A nanobody against a Sphingomonadales DUF2190 domain-containing protein

The starting design was a 122-residue nanobody that laid all three CDRs across a largely hydrophobic surface of a DUF2190 domain-containing protein from Sphingomonadales. All structures and binding changes described here were computed, not measured.

Target sequence: MQKKPILTLSVAAAEALTKNRFVSHDGSQTGAGEKAFGVAPYDVAAGEAAPLDVIGTTLLELGGTVTVGMGLKADASGRAVDHGGAGSLNARALQAGAIGDVVEAILIP

Starting nanobody: QVQLQESGGGSVQPGGSLTLSCAASGYDDDVLLEGWFRQAPGKENEGVAAILIGNGYTTYADSVKGRFTISRDNAKDTVYLRMNSLKPEDTAIYYCASLVLDEEELKVDEYWGQGTQVTVSS

Modelled complex:
Amino acid sequence: MQKKPILTLSVAAAEALTKNRFVSHDGSQTGAGEKAFGVAPYDVAAGEAAPLDVIGTTLLELGGTVTVGMGLKADASGRAVDHGGAGSLNARALQAGAIGDVVEAILIP
Amino acid sequence: QVQLQESGGGSVQPGGSLTLSCAASGYDDDVLLEGWFRQAPGKENEGVAAILIGNGYTTYADSVKGRFTISRDNAKDTVYLRMNSLKPEDTAIYYCASLVLDEEELKVDEYWGQGTQVTVSS
């Protein structure tokens, strides 16, 4: 799996963050339909600096079935799911996959 | 065609102020970021300040925090860099740049202005 981040920015993790999931600007794991700031490339402990992929492509864990080009939002655990026209658009998939897969996606901060 | 037009560069004494402007035109797709980069003689290009268009988040190089302010007039597609307390170390060519999401190709395109010289000397 490859990714090509263009902009990486640090936030302080407000809670433990799971790799390849959406992270909000306040350092929390992004909740269902919420706007993400970026994606953590590895697990980050609460209180630690989290480097986030913000612009470019990143790797995202899927929370459901995704097709190429699909708009993505966060689920309750910060995984990528079909945007479905509701909630914040956080990325577009570059690869298809199913729940639990990790795919490349282009970020929309 | 996307075009970025910089203005506002010049010479000032240490402690002086300048404001750079970058007027953008031709955006057909979503703009993700607009920002300023600089290149001093003998050094690599470095990011100075940027604003994320979708959420308004701003970020700065450590060397300019508290002295420089980036802002954007969304109605004019114009980004500004207000530079206060200028130091000789701020002498560089300053470039405006934007990152644009190409929705058809699902890639990020980079656009750059021509650069404007800022010189800080006694």

Both chains are numbered sequentially, without an antibody numbering scheme. Nanobody L32 and L33 in CDR1, L52 in CDR2, and L99 and V108 in CDR3 converged on target I55, a strand residue. L52 also reached target F37, while nanobody Y57 lay against target L9, H25 and F37. In CDR3, V108 additionally met target I6 and I106, L101 covered target I106 and I108, L106 rested on target R92 and L94, and E103 formed a salt bridge with that arginine.

Every mutation below is in the nanobody. Each variant was built on and compared with the reference, meaning the best design up to that point.

In the modelled complex, L33W bound far less favorably than the reference. The leucine had packed on target I55, and with tryptophan there was no reliable pose. The indole was probably too bulky for a spot shared with several other side chains.

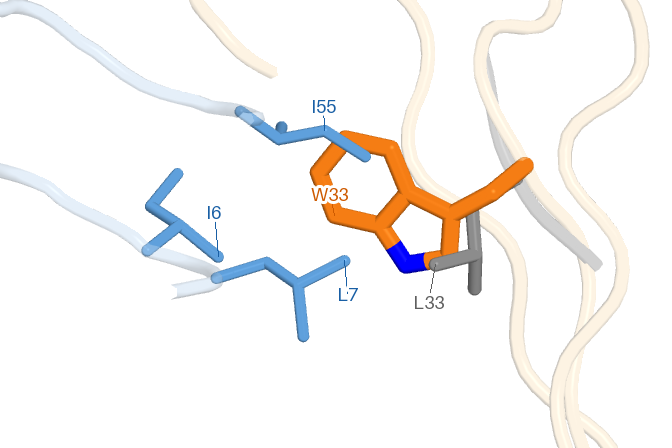
L33W overlaid on the reference pose near target I6, L7 and I55, with the old side chain gray, the new one orange and target residues blue. Each close-up shows one of several predicted models, with close polar atoms joined by dashes; some don't hold up in repeat predictions, and the text doesn't count them.

G54R+L99R was predicted to perform far worse than the reference. G54 had only grazed target P109, L99 had packed on target I55, and the variant could not be placed with confidence. A charge in that hydrophobic cluster would plausibly be costly, but this pair could not show which arginine was responsible.

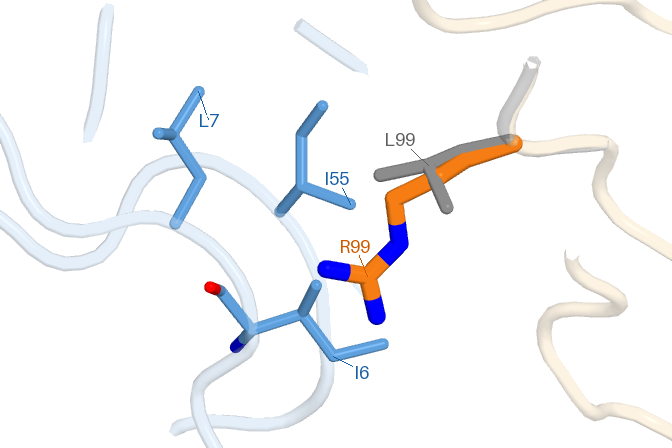
L99R overlaid on the reference pose near target I6, L7 and I55.

With G54R alone, predicted target engagement fell far below the reference. Again no dependable pose emerged, so replacing the glycine near target P109 was enough to upset this background, and the cost of L99R remained unknown. There were no new contacts to explain why.

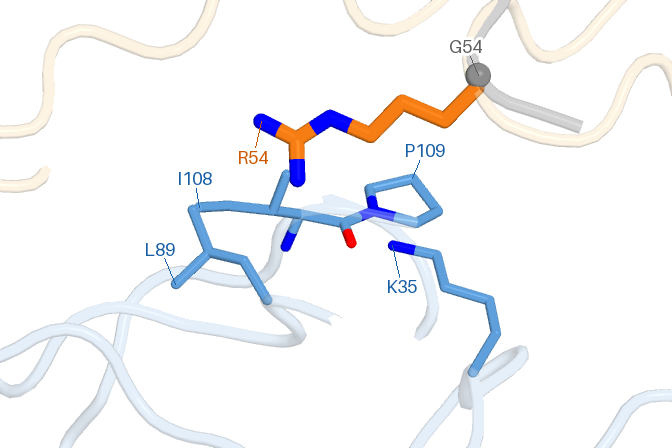
G54R overlaid on the reference pose near target K35, L89, I108 and P109.

L33V+T59Q bound much less favorably than the reference in the model. Valine still packed on target I55, and glutamine packed on target L9, which threonine had hardly reached. The shorter valine may have filled its space less well, but the contacts did not account for so large a drop.

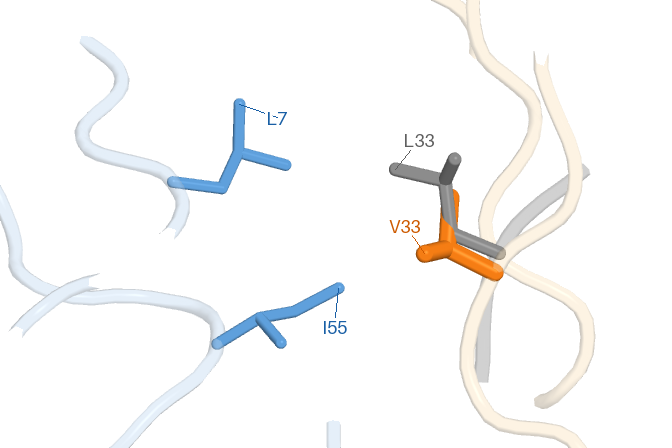
L33V beside target L7 and I55.

L52Y+L106Y performed far worse than the reference in the prediction. L52 had bridged target F37 and I55, L106 had lain on target R92 and L94, and the double tyrosine gave no trustworthy pose. Either site may have lacked room for a rigid ring.

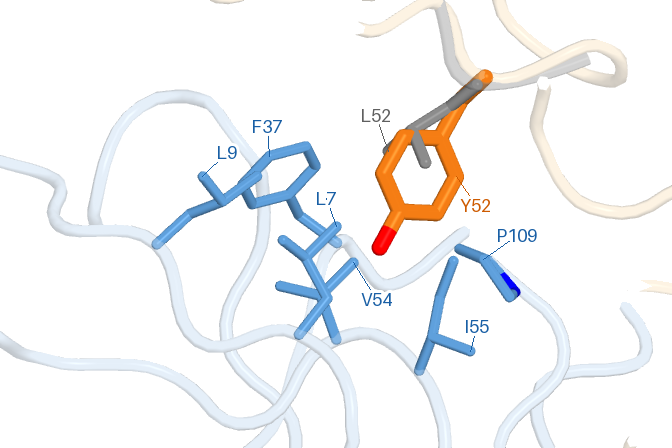
L52Y overlaid on the reference pose near target L7, L9, F37, V54, I55 and P109.

V108I improved predicted engagement and became the reference. The isoleucine kept target I6 and I106 and exchanged target I55 for G56. Nearby, nanobody E103 added packing to its salt bridge with target R92, and nanobody L106 shifted from target R92 to G69. One extra carbon, with the beta branch retained, seemed to fill the site more snugly.

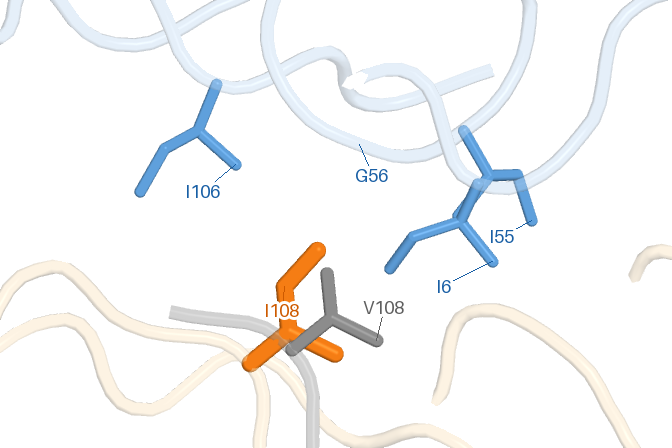
V108I among target I6, I55, G56 and I106.

L101T+L106M was computed to bind far less favorably than the new reference. L101 had covered target I106 and I108, and L106 had met target G69 and L94. No convincing pose remained. A small polar threonine would cover two isoleucines poorly, although the methionine may have contributed too.

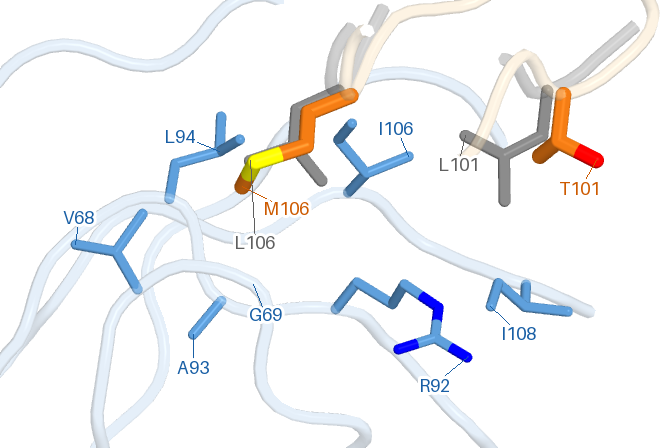
L101T and L106M overlaid on the reference pose near target V68, G69, R92, A93, L94, I106 and I108.

Against the target, E103S+K107I was predicted to do worse than the reference. Serine scarcely reached target R92, giving up the glutamate's salt bridge and packing, though nanobody L106 regained contact with the arginine. Position 107 only brushed target I106 as either lysine or isoleucine, so the lost charge pair was the likelier cause.

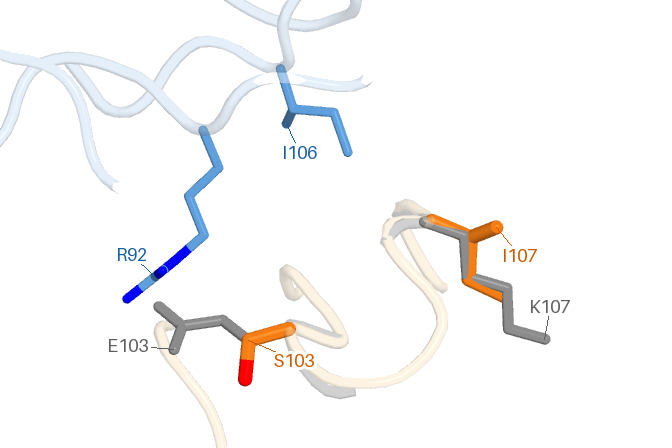
E103S and K107I near target R92 and I106.

Modelled engagement was lower for N55I+I108L than for the reference. The asparagine had made only glancing contact with target F37 and P109, whereas isoleucine packed on both and on target K35. The nanobody backbone at 54 and 55 also hydrogen-bonded to the backbone of target P109, and nanobody L101 reached target R92. However, leucine at 108 lost target I6, and nanobody L32 left target I55. Those losses may have outweighed the gains.

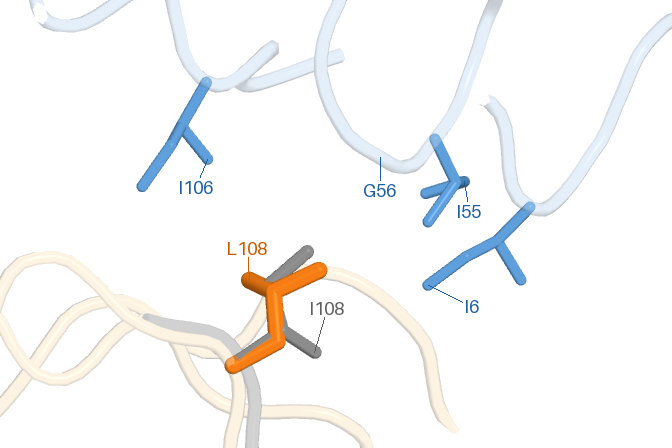
I108L among target I6, I55, G56 and I106.

G54R+N55I bound more favorably in the model and became the reference. The arginine packed on target I108 and P109, where glycine had offered almost nothing, and the isoleucine packed on target K35 and F37. Nanobody L106 lost target G69. Both side chains apparently supplied nonpolar surface to an underused edge of the site. Since G54R alone had been so damaging in the starting design, its effect seemed to depend on context, whether N55I, the inherited V108I or both.

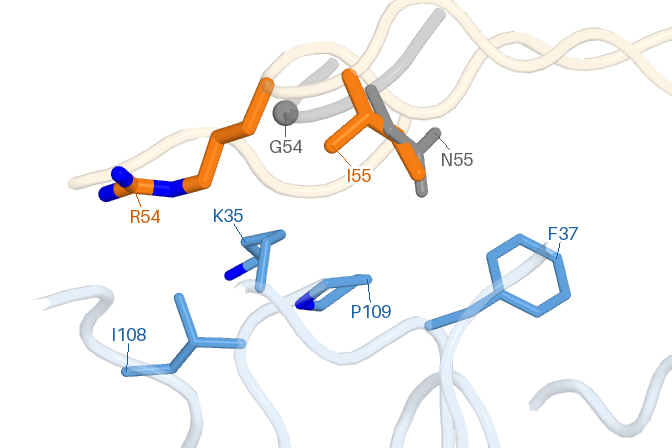
G54R and N55I against target K35, F37, I108 and P109.

L33M+L99Y was predicted to outperform the reference and replaced it. Methionine kept the contact with target I55, while position 99 moved from target I55 to I6. Nanobody L52 gained target P109 and L106 recovered target G69, though contacts of nanobody L32, R54 and I55 with target I55, P109 and K35, respectively, loosened. A flexible methionine may have accommodated the neighboring ring, but neither mutation was tested alone.

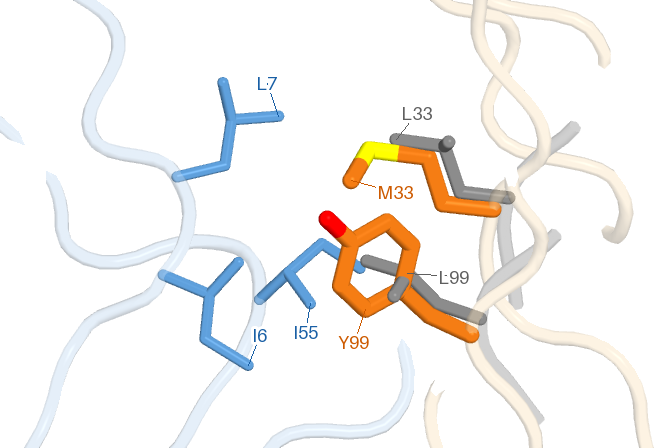
L33M and L99Y near target I6, L7 and I55.

Y57K+I108L reduced predicted engagement sharply. The tyrosine had spanned target L9, H25 and F37, and lysine retained only F37. Leucine at 108 lost target I106 and merely skimmed target I6, I55 and G56. Nanobody L32, L52 and L106 also lost contacts, although L52 picked up target V54. Both mutated sites appeared to fit less closely.

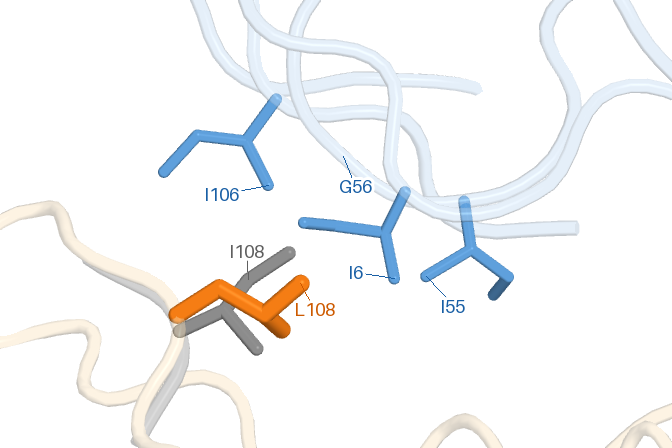
I108L near target I6, I55, G56 and I106.

In the computed complex, Y57D+Y99F bound less favorably than the reference. Aspartate hydrogen-bonded to target H25 but gave up the ring's packing, while phenylalanine at 99 still met target I6. Nanobody T59 gained target L7, and L32, L52 and L106 each lost packing. This suggested that a hydrogen bond was a poor exchange for aromatic coverage at 57, though the missing hydroxyl at 99 may also have mattered.

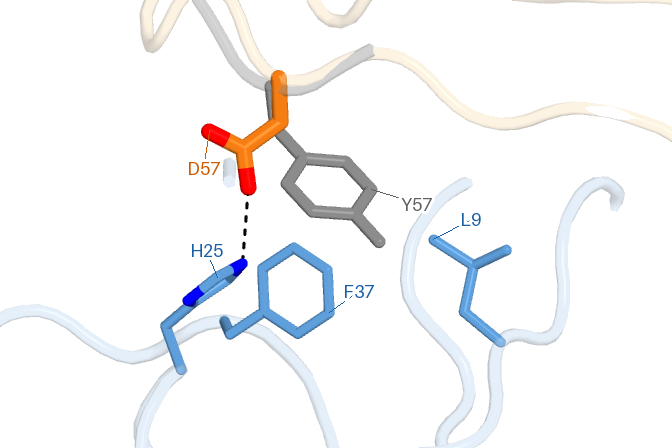
Y57D beside target L9, H25 and F37.

I55L performed on par with the reference in the prediction and was not carried forward. Leucine kept target F37 and P109 and added K35, and nanobody L52 gained target V54. This position seemed indifferent to where its side chain branched, and the extra contacts brought no clear benefit.

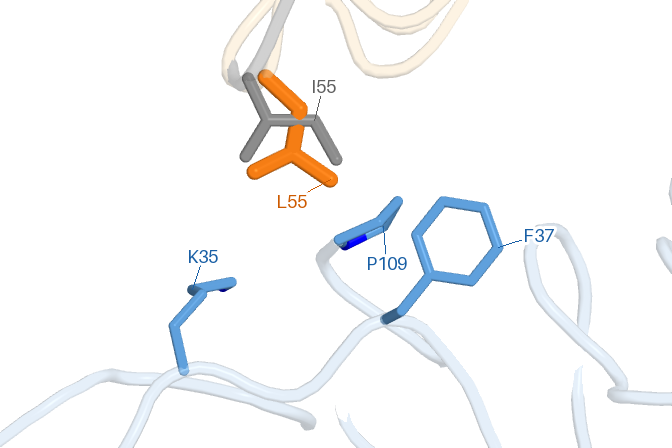
I55L against target K35, F37 and P109.

R54D+L101W left predicted engagement far below the reference. R54 had packed on target I108 and hydrogen-bonded to the backbone of target P109, despite the like charge of nearby target K35. L101 had covered target I106 and I108. The variant had no credible pose. Aspartate might have complemented the lysine but lacked arginine's reach, and tryptophan may have been too large.

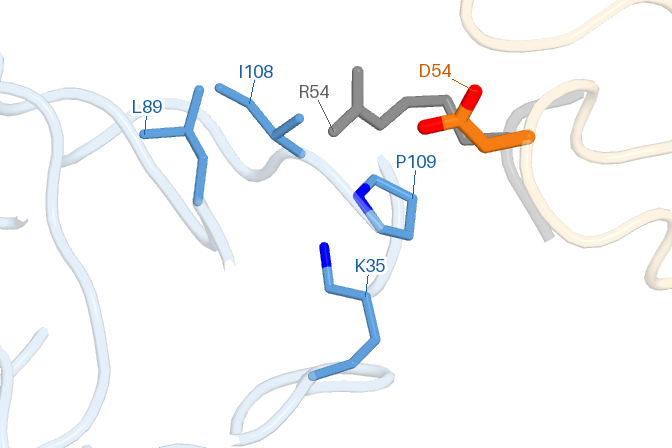
R54D overlaid on the reference pose near target K35, L89, I108 and P109.

I55L+L106M was modelled to bind less favorably than the reference. Leucine at 55 made the same contacts as when tried alone, and methionine kept target G69, R92 and L94 while adding target I106. Because I55L alone had been neutral, L106M was the probable cause. The contacts did not explain it, though a more flexible chain can cost more to order.

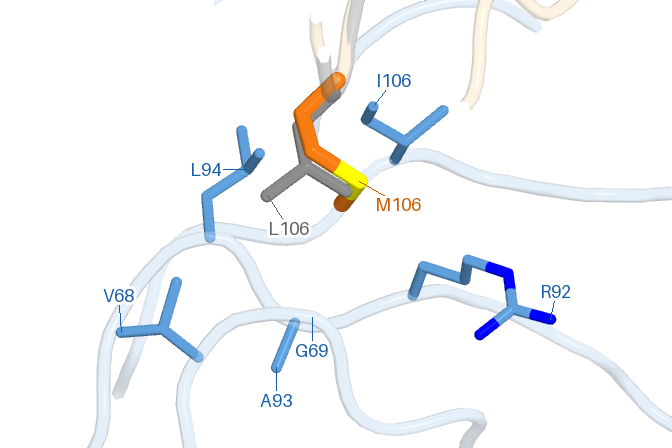
L106M among target V68, G69, R92, A93, L94 and I106.

The best design overall carried L33M+G54R+N55I+L99Y+V108I. It had a confidently modelled interface and was predicted to bind far better than the start.

Final nanobody: QVQLQESGGGSVQPGGSLTLSCAASGYDDDVLMEGWFRQAPGKENEGVAAILIRIGYTTYADSVKGRFTISRDNAKDTVYLRMNSLKPEDTAIYYCASYVLDEEELKIDEYWGQGTQVTVSS

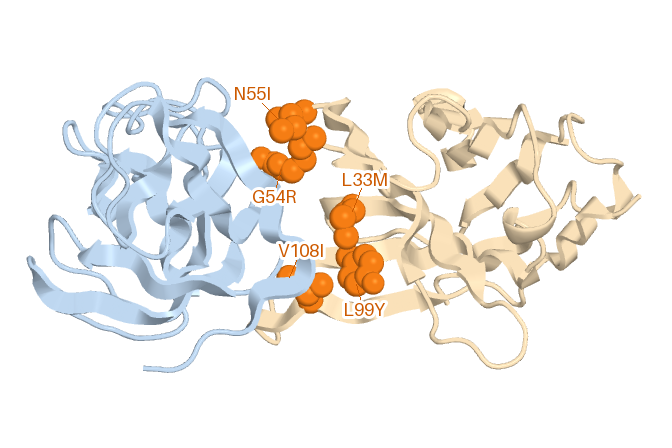
The final complex, with the target pale blue, the nanobody pale orange and the side chains that differ from the start as orange spheres.

For this target, the predictions favor closely fitted hydrophobic side chains. In CDR3, they favor isoleucine at 108 against target I6, G56 and I106, leucine at 101 over target I106 and I108, leucine at 106 on target G69, R92 and L94, and glutamate at 103 paired with target R92. Methionine at 33 on target I55 is favored together with tyrosine at 99 on target I6. In CDR2, they favor leucine at 52, tyrosine at 57 across target L9, H25 and F37, and isoleucine or leucine at 55 on target F37 and P109. Arginine at 54 suits the target's C-terminal end, but was favored only with 55 and 108 already changed.

The predictions argue against tryptophan at 33 and probably methionine at 106. On the weaker evidence of paired mutations, they also disfavor large rings at 52, 101 and 106, charged replacements at 57, leucine at 108, and losing the salt bridge at 103.